# Swapping side chains on a nanobody against ClpS

The target was the ATP-dependent Clp protease adapter protein ClpS from Helicobacter.

Target sequence: MAFSSFDTSFESWTHTGTMLEEPKLYRVLLLNDDWTAMNFVTHILMEVFDKTSQEARAITLKVHNEGKGVCGIYPYDIAELKTQLVSQKAKEQGYPLRVITEELH

Starting nanobody, numbered sequentially along the chain: QVQLQESGGGLVQAGGSLRLSCAASGYTFSLYSMAWYRQAPGKEREFVAAIDSRGSTLYADSVKGRFTISRDNAKNTVYLQMNSLKPEDTAVYYCAAKRSGSPDDLIYWGQGTQVTVSS

This is the structural model for those sequences.
Amino acid sequence: MAFSSFDTSFESWTHTGTMLEEPKLYRVLLLNDDWTAMNFVTHILMEVFDKTSQEARAITLKVHNEGKGVCGIYPYDIAELKTQLVSQKAKEQGYPLRVITEELH
Amino acid sequence: QVQLQESGGGLVQAGGSLRLSCAASGYTFSLYSMAWYRQAPGKEREFVAAIDSRGSTLYADSVKGRFTISRDNAKNTVYLQMNSLKPEDTAVYYCAAKRSGSPDDLIYWGQGTQVTVSS
């Protein structure tokens, strides 16, 4: 097989191929603030993170009782998008709710 | 019934300080989280600071380091000490209260007090 036009591209392609590294994953966390409505947190978990009502209530209680709770695990771009969306929705409702993204190891 | 009354607003020059008070009545104050909100003309009301029943505090980024929320449970009063005031701090400031840990957030609002910061 001749690879004349692809030889450099083939070598570069194989070194940079996605099969060499798995995408890094990130978890999105809600932080407790004791002011944001618990029903708002539950609603966000259902709307943005596709939780069932039961799952959303459980995570909401974990945030309240333990100070933080995991909303989901995603690749970087998706985690950041969901973090920004939650921050925007909280601001629209006048809530100080904090949301952060952490690299999963 | 919960009643909240703000006081201490007024006109102050940029860089100055002002202390707001919010007197509360009609409930067990020590069981409530308290907050300050503000609303400038033509803008939505925004969160400023909160203090829970245990005294833990939270601030909006725009006021962190300049404003201090505190409470005196013996006087059923919450305070907002505002230092290094800027013209963008001009707003009506509202006191708010809710029972800590309630899943159905009923927020009680005061009538507001005007703060005007001139350059």

All structures and binding effects here were computed rather than measured, and may not hold in reality.

## 1. Asp52→Tyr

The starting nanobody served as the first reference. Its Asp52, in CDR2, sat near a like charge, the target's Asp34. Tyrosine here was predicted to impair binding severely, and the mutant could not be placed reliably on ClpS. Any relief from charge repulsion may have been outweighed by the bulk of the ring.

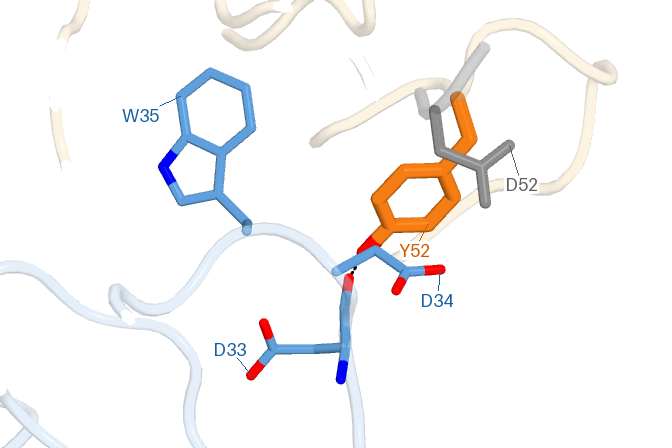
Asp52→Tyr beside target Asp33, Asp34 and Trp35, with the old side chain gray, the new one orange and target residues blue. Here and below, any dashes link polar atoms that lie close in one sampled model; the discussion ignores those that don't recur across predictions.

## 2. Ala97→Val

Binder Ala97, in CDR3, only grazed the target's Trp35. The valine mutant was predicted to bind far worse, and its orientation on the target was uncertain. So slight a contact does not explain the loss, though a branched side chain might disturb the base of the loop.

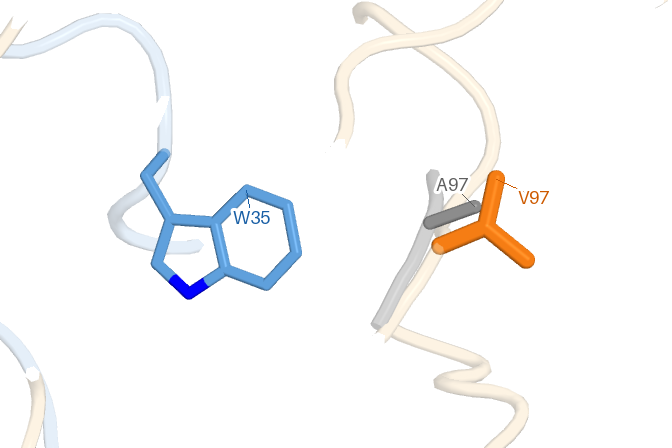
Ala97→Val with target Trp35.

## 3. Lys98→Gln

Lys98, next along CDR3, lay against target Trp35 and hydrogen-bonded to its backbone. The swap to glutamine was predicted to be highly damaging. No dependable arrangement emerged, perhaps because the shorter, neutral side chain could not reproduce lysine's reach to that backbone.

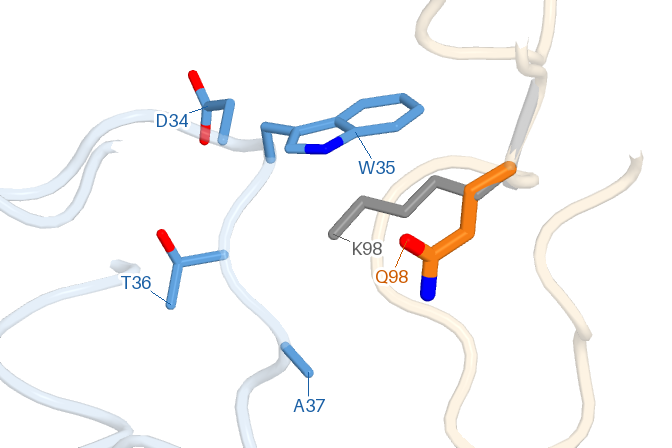
Lys98→Gln laid onto the reference pose, near target Asp34, Trp35, Thr36 and Ala37.

## 4. Leu58→His

In CDR2, Leu58 rested against the target's Asp33 and Pro96. Histidine was predicted to be tolerated, leaving the reference unchanged. It kept contact with Asp33 and added a hydrogen bond to that residue's backbone, but gave up the packing with Pro96, apparently an even trade.

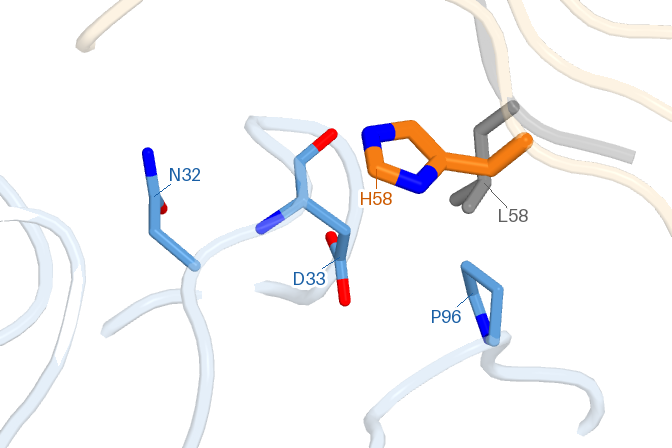
Leu58→His among target Asn32, Asp33 and Pro96.

## 5. Lys98→Tyr

This swap put an aromatic ring in place of the binder lysine that touched target Trp35 and bonded to its backbone. Predicted binding fell sharply, with no trustworthy model of the complex. Tyrosine can donate a hydrogen bond, but it is uncharged, and its rigid ring probably could not follow the path of a flexible chain.

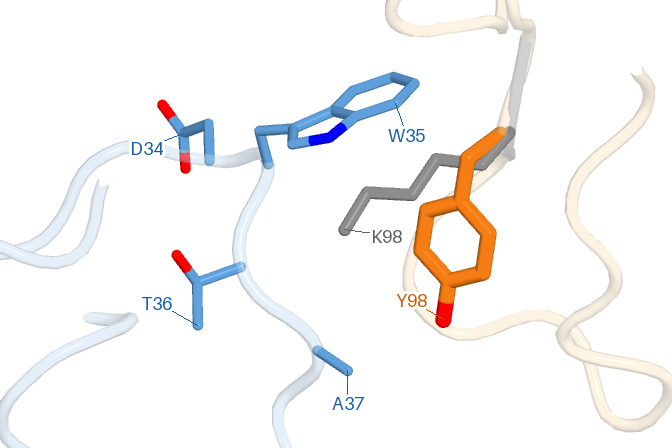
Lys98→Tyr superimposed on the reference pose, with target Asp34 through Ala37.

## 6. Ser33→Tyr

The small Ser33 of CDR1 also touched target Trp35. With tyrosine there, the nanobody was predicted to bind much worse. Its placement became unclear, so crowding between the new ring and the tryptophan is only a plausible explanation.

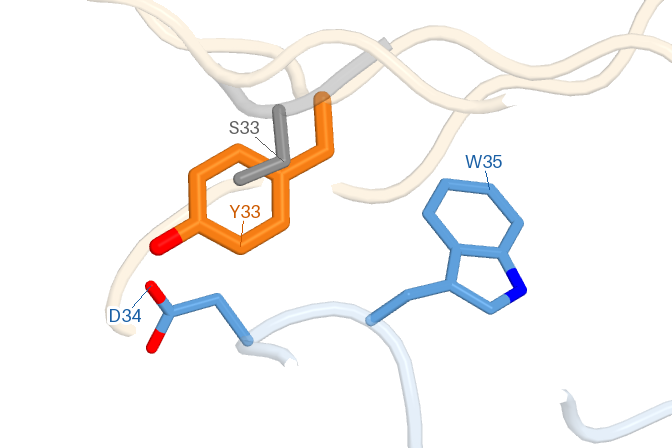
Ser33→Tyr next to target Asp34 and Trp35.

## 7. Ala96→Met

At the start of CDR3, Ala96 sat against target Trp35. Methionine was predicted to impair binding heavily, and no convincing complex resulted. Alanine's lone methyl group likely leaves room for the tryptophan that a longer side chain would take away.

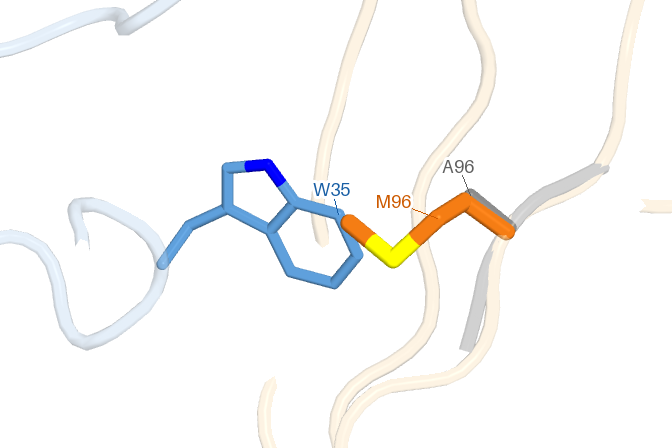
Ala96→Met laid onto the reference pose beside target Trp35.

## 8. Ile107→Met

Ile107 contacted target Trp35 from the far end of CDR3. Methionine made little difference to predicted binding and was not kept. It still met the tryptophan, while binder Pro103 gained a backbone-to-backbone hydrogen bond with target Met38. One hydrophobic side chain seemed able to stand in for the other.

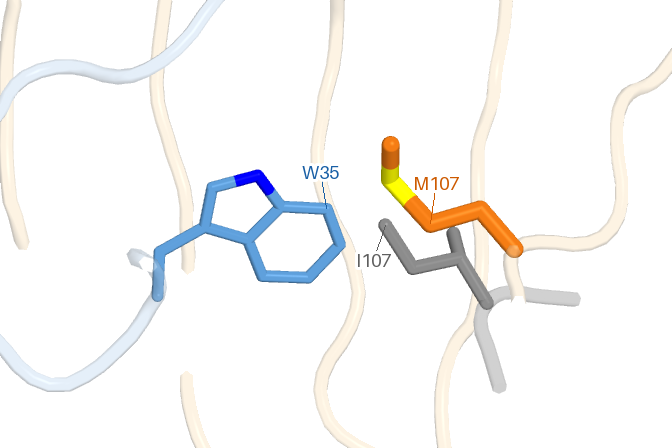
Ile107→Met alongside target Trp35.

## 9. Ser33→Met

Methionine replaced the CDR1 serine that bordered target Trp35. The swap was predicted to be tolerated, without displacing the reference. Met33 touched both Asp34 and Trp35 of the target, while binder Ala50 lost its contact with Trp35. Compared with tyrosine, this suggests that the position can accept a larger side chain if it is flexible.

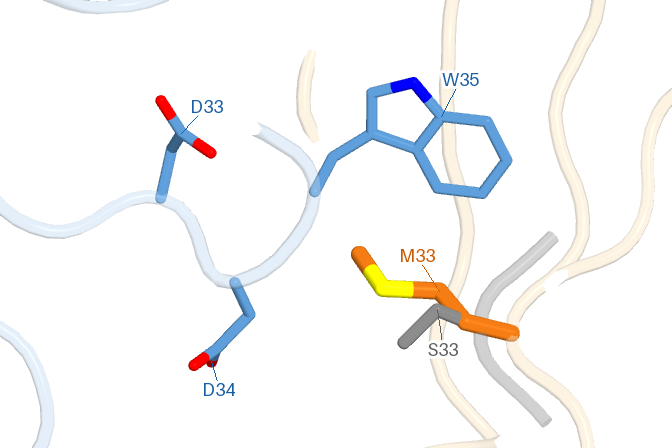
Ser33→Met with target Asp33, Asp34 and Trp35.

## 10. Ala35→Trp

The binder's Ala35, in CDR1, was another small neighbor of target Trp35. Enlarging it to tryptophan was predicted to be very damaging.

The new ring touched target Trp35, Gly94 and Tyr95, but the nanobody shifted. Its framework Tyr37 lost both its hydrogen bond and its packing with target Trp35, bonding instead to the backbone of target Gln93. Binder Ser33 also lost the tryptophan, and binder Phe47 picked up target Gln93 and Gly94. The added bulk probably filled the space that the target's own ring had used, and the new contacts did not compensate.

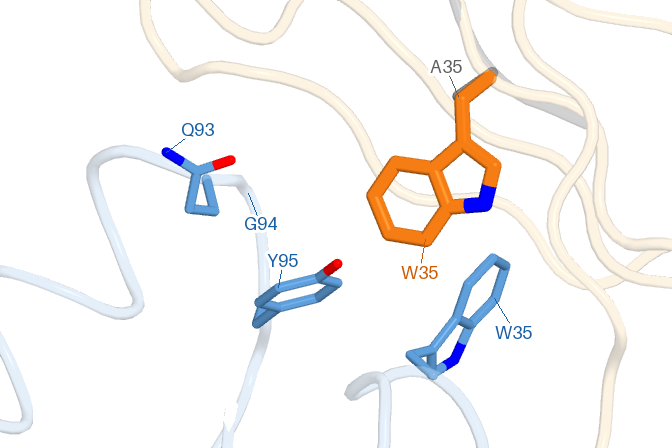
Binder Ala35→Trp, with the old binder laid onto the new pose, near target Trp35, Gln93, Gly94 and Tyr95.

## 11. Lys98→Gly

Glycine removed the CDR3 side chain that lay along target Trp35 and reached its backbone. This mutant was predicted to bind far worse and had no well-defined position on ClpS. Losing those interactions was a likely cause, possibly compounded by a floppier loop.

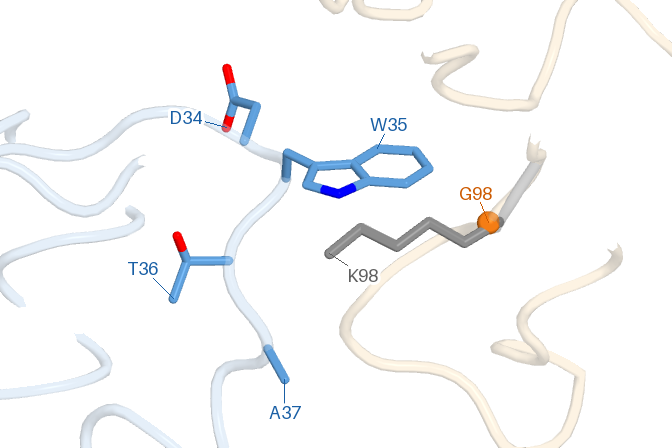
Lys98→Gly placed on the reference pose, with target Asp34 through Ala37.

## 12. Asp105→Leu

Asp105 in CDR3 leaned on the target's Ala37. Leucine was predicted to impair binding, and it made no consistent contact with the target. Although a greasy side chain might seem a natural partner for alanine, this spot adjoins the start of a target helix, where exposed backbone NH groups often favor aspartate.

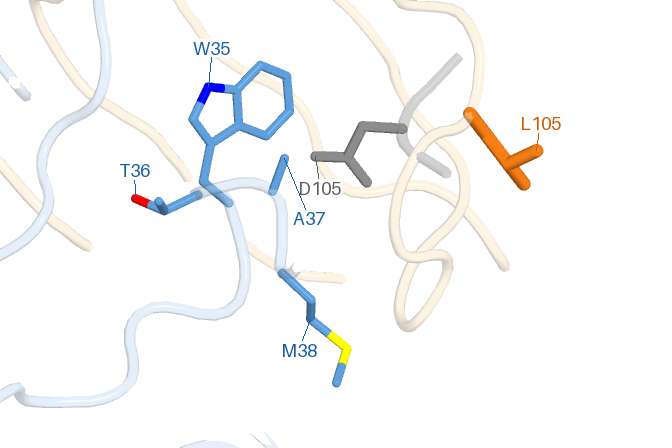
Asp105→Leu near target Trp35, Thr36, Ala37 and Met38.

## 13. Lys98→Arg

Arginine took the place of the binder lysine that packed against target Trp35 and bonded to its backbone. The swap was predicted to be advantageous, and this mutant became the reference.

Arg98 preserved both interactions and also reached target Ala37, while binder Asp105 lost contact with that alanine. Given the results for glutamine, tyrosine and glycine, the position appeared to need a long, flexible, positively charged side chain.

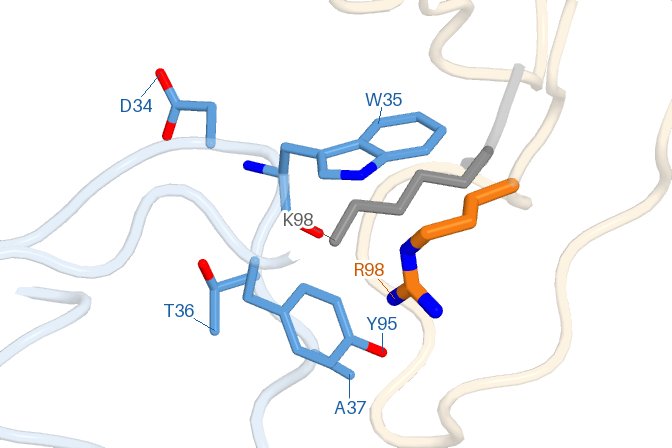
Lys98→Arg among target Asp34, Trp35, Thr36, Ala37 and Tyr95.

## 14. Ala97→Leu

With Arg98 in place, leucine replaced the CDR3 alanine that only brushed target Trp35. The mutant was predicted to bind worse than the new reference. Leu97 made equally little contact, so the interface offers no clear explanation. Together with valine, it hints that extra bulk here upsets the loop's shape.

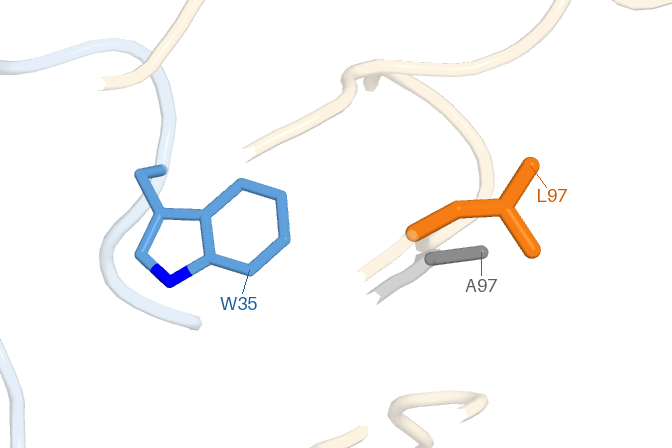
Ala97→Leu beside target Trp35.

## 15. Leu58→Asn

This swap shortened the hydrophobic reach of the CDR2 residue that touched target Asp33 and Pro96. Asparagine was predicted to be neutral and was not carried forward. It only skimmed those two residues, suggesting that close packing here contributed little.

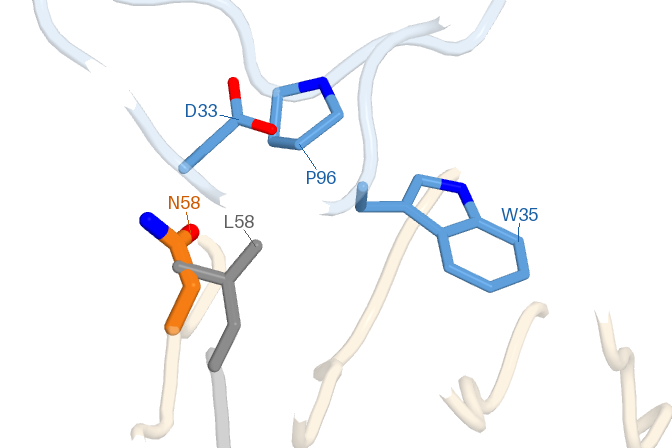
Leu58→Asn with target Asp33, Trp35 and Pro96.

## 16. Ile107→Tyr

In the Arg98 reference, Ile107 of CDR3 offered target Trp35 a purely hydrophobic contact. Tyrosine was predicted to improve binding, and the mutant became the reference.

Tyr107 packed against target Trp35 and Ala37 and hydrogen-bonded to the backbone of both. Binder Asp105 regained Ala37 and bonded to the backbone of target Met38 and Asn39. In exchange, binder Ala50 lost contact with target Trp35, Arg98 lost target Ala37, and Pro103 lost its backbone bond to target Asn39. Since methionine had changed little, the gain plausibly came from a ring that kept the packing while delivering a hydroxyl to the target's backbone.

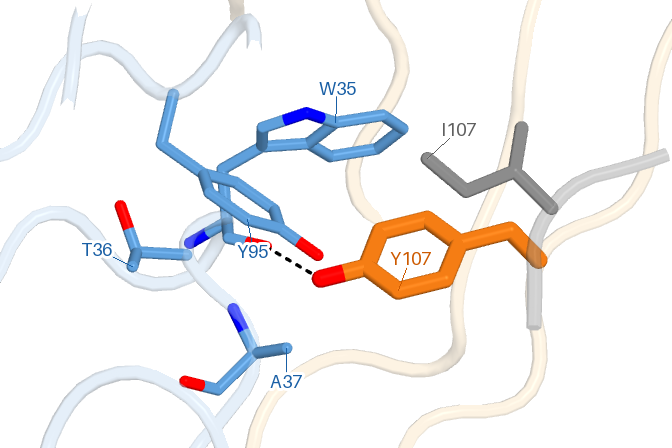
Ile107→Tyr among target Trp35, Thr36, Ala37 and Tyr95.

## What ClpS wants from a binder

The best design carried Lys98→Arg and Ile107→Tyr. It was predicted to bind far better than the starting nanobody, with a confidently modelled interface.

Final sequence: QVQLQESGGGLVQAGGSLRLSCAASGYTFSLYSMAWYRQAPGKEREFVAAIDSRGSTLYADSVKGRFTISRDNAKNTVYLQMNSLKPEDTAVYYCAARRSGSPDDLYYWGQGTQVTVSS

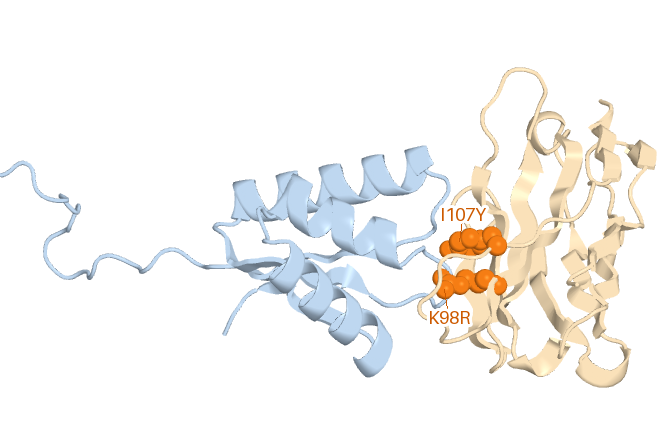
The final complex, with ClpS pale blue, the nanobody pale orange, and Arg98 and Tyr107 as orange spheres.

The predictions favored a pocket built around target Trp35. In the final model, binder Ser33, Ala35, Tyr37, Phe47, Ala96, Arg98 and Tyr107 all lined it. The framework pair, which was never swapped, also engaged a second target loop, Tyr37 at Gly94 and Phe47 at Pro96. Arg98 still packed against the tryptophan, although its earlier backbone hydrogen bond was absent from this model.

Polar contacts surrounded the pocket. Binder Ser33, Ser100 and the Gly101 backbone hydrogen-bonded to target Asp34, with Gly101 also reaching target His64, while Asp105 and Tyr107 held the target's backbone.

The preferred binder side chains were long and positive at 98, especially arginine, tyrosine at 107, aspartate over leucine at 105, and alanine at 35, 96 and 97. Position 58 accepted polar replacements, and 33 accepted flexible methionine. The predictions argued against tyrosine at 33 or 52, uncharged residues at 98, and added bulk at the alanines beside the target's tryptophan.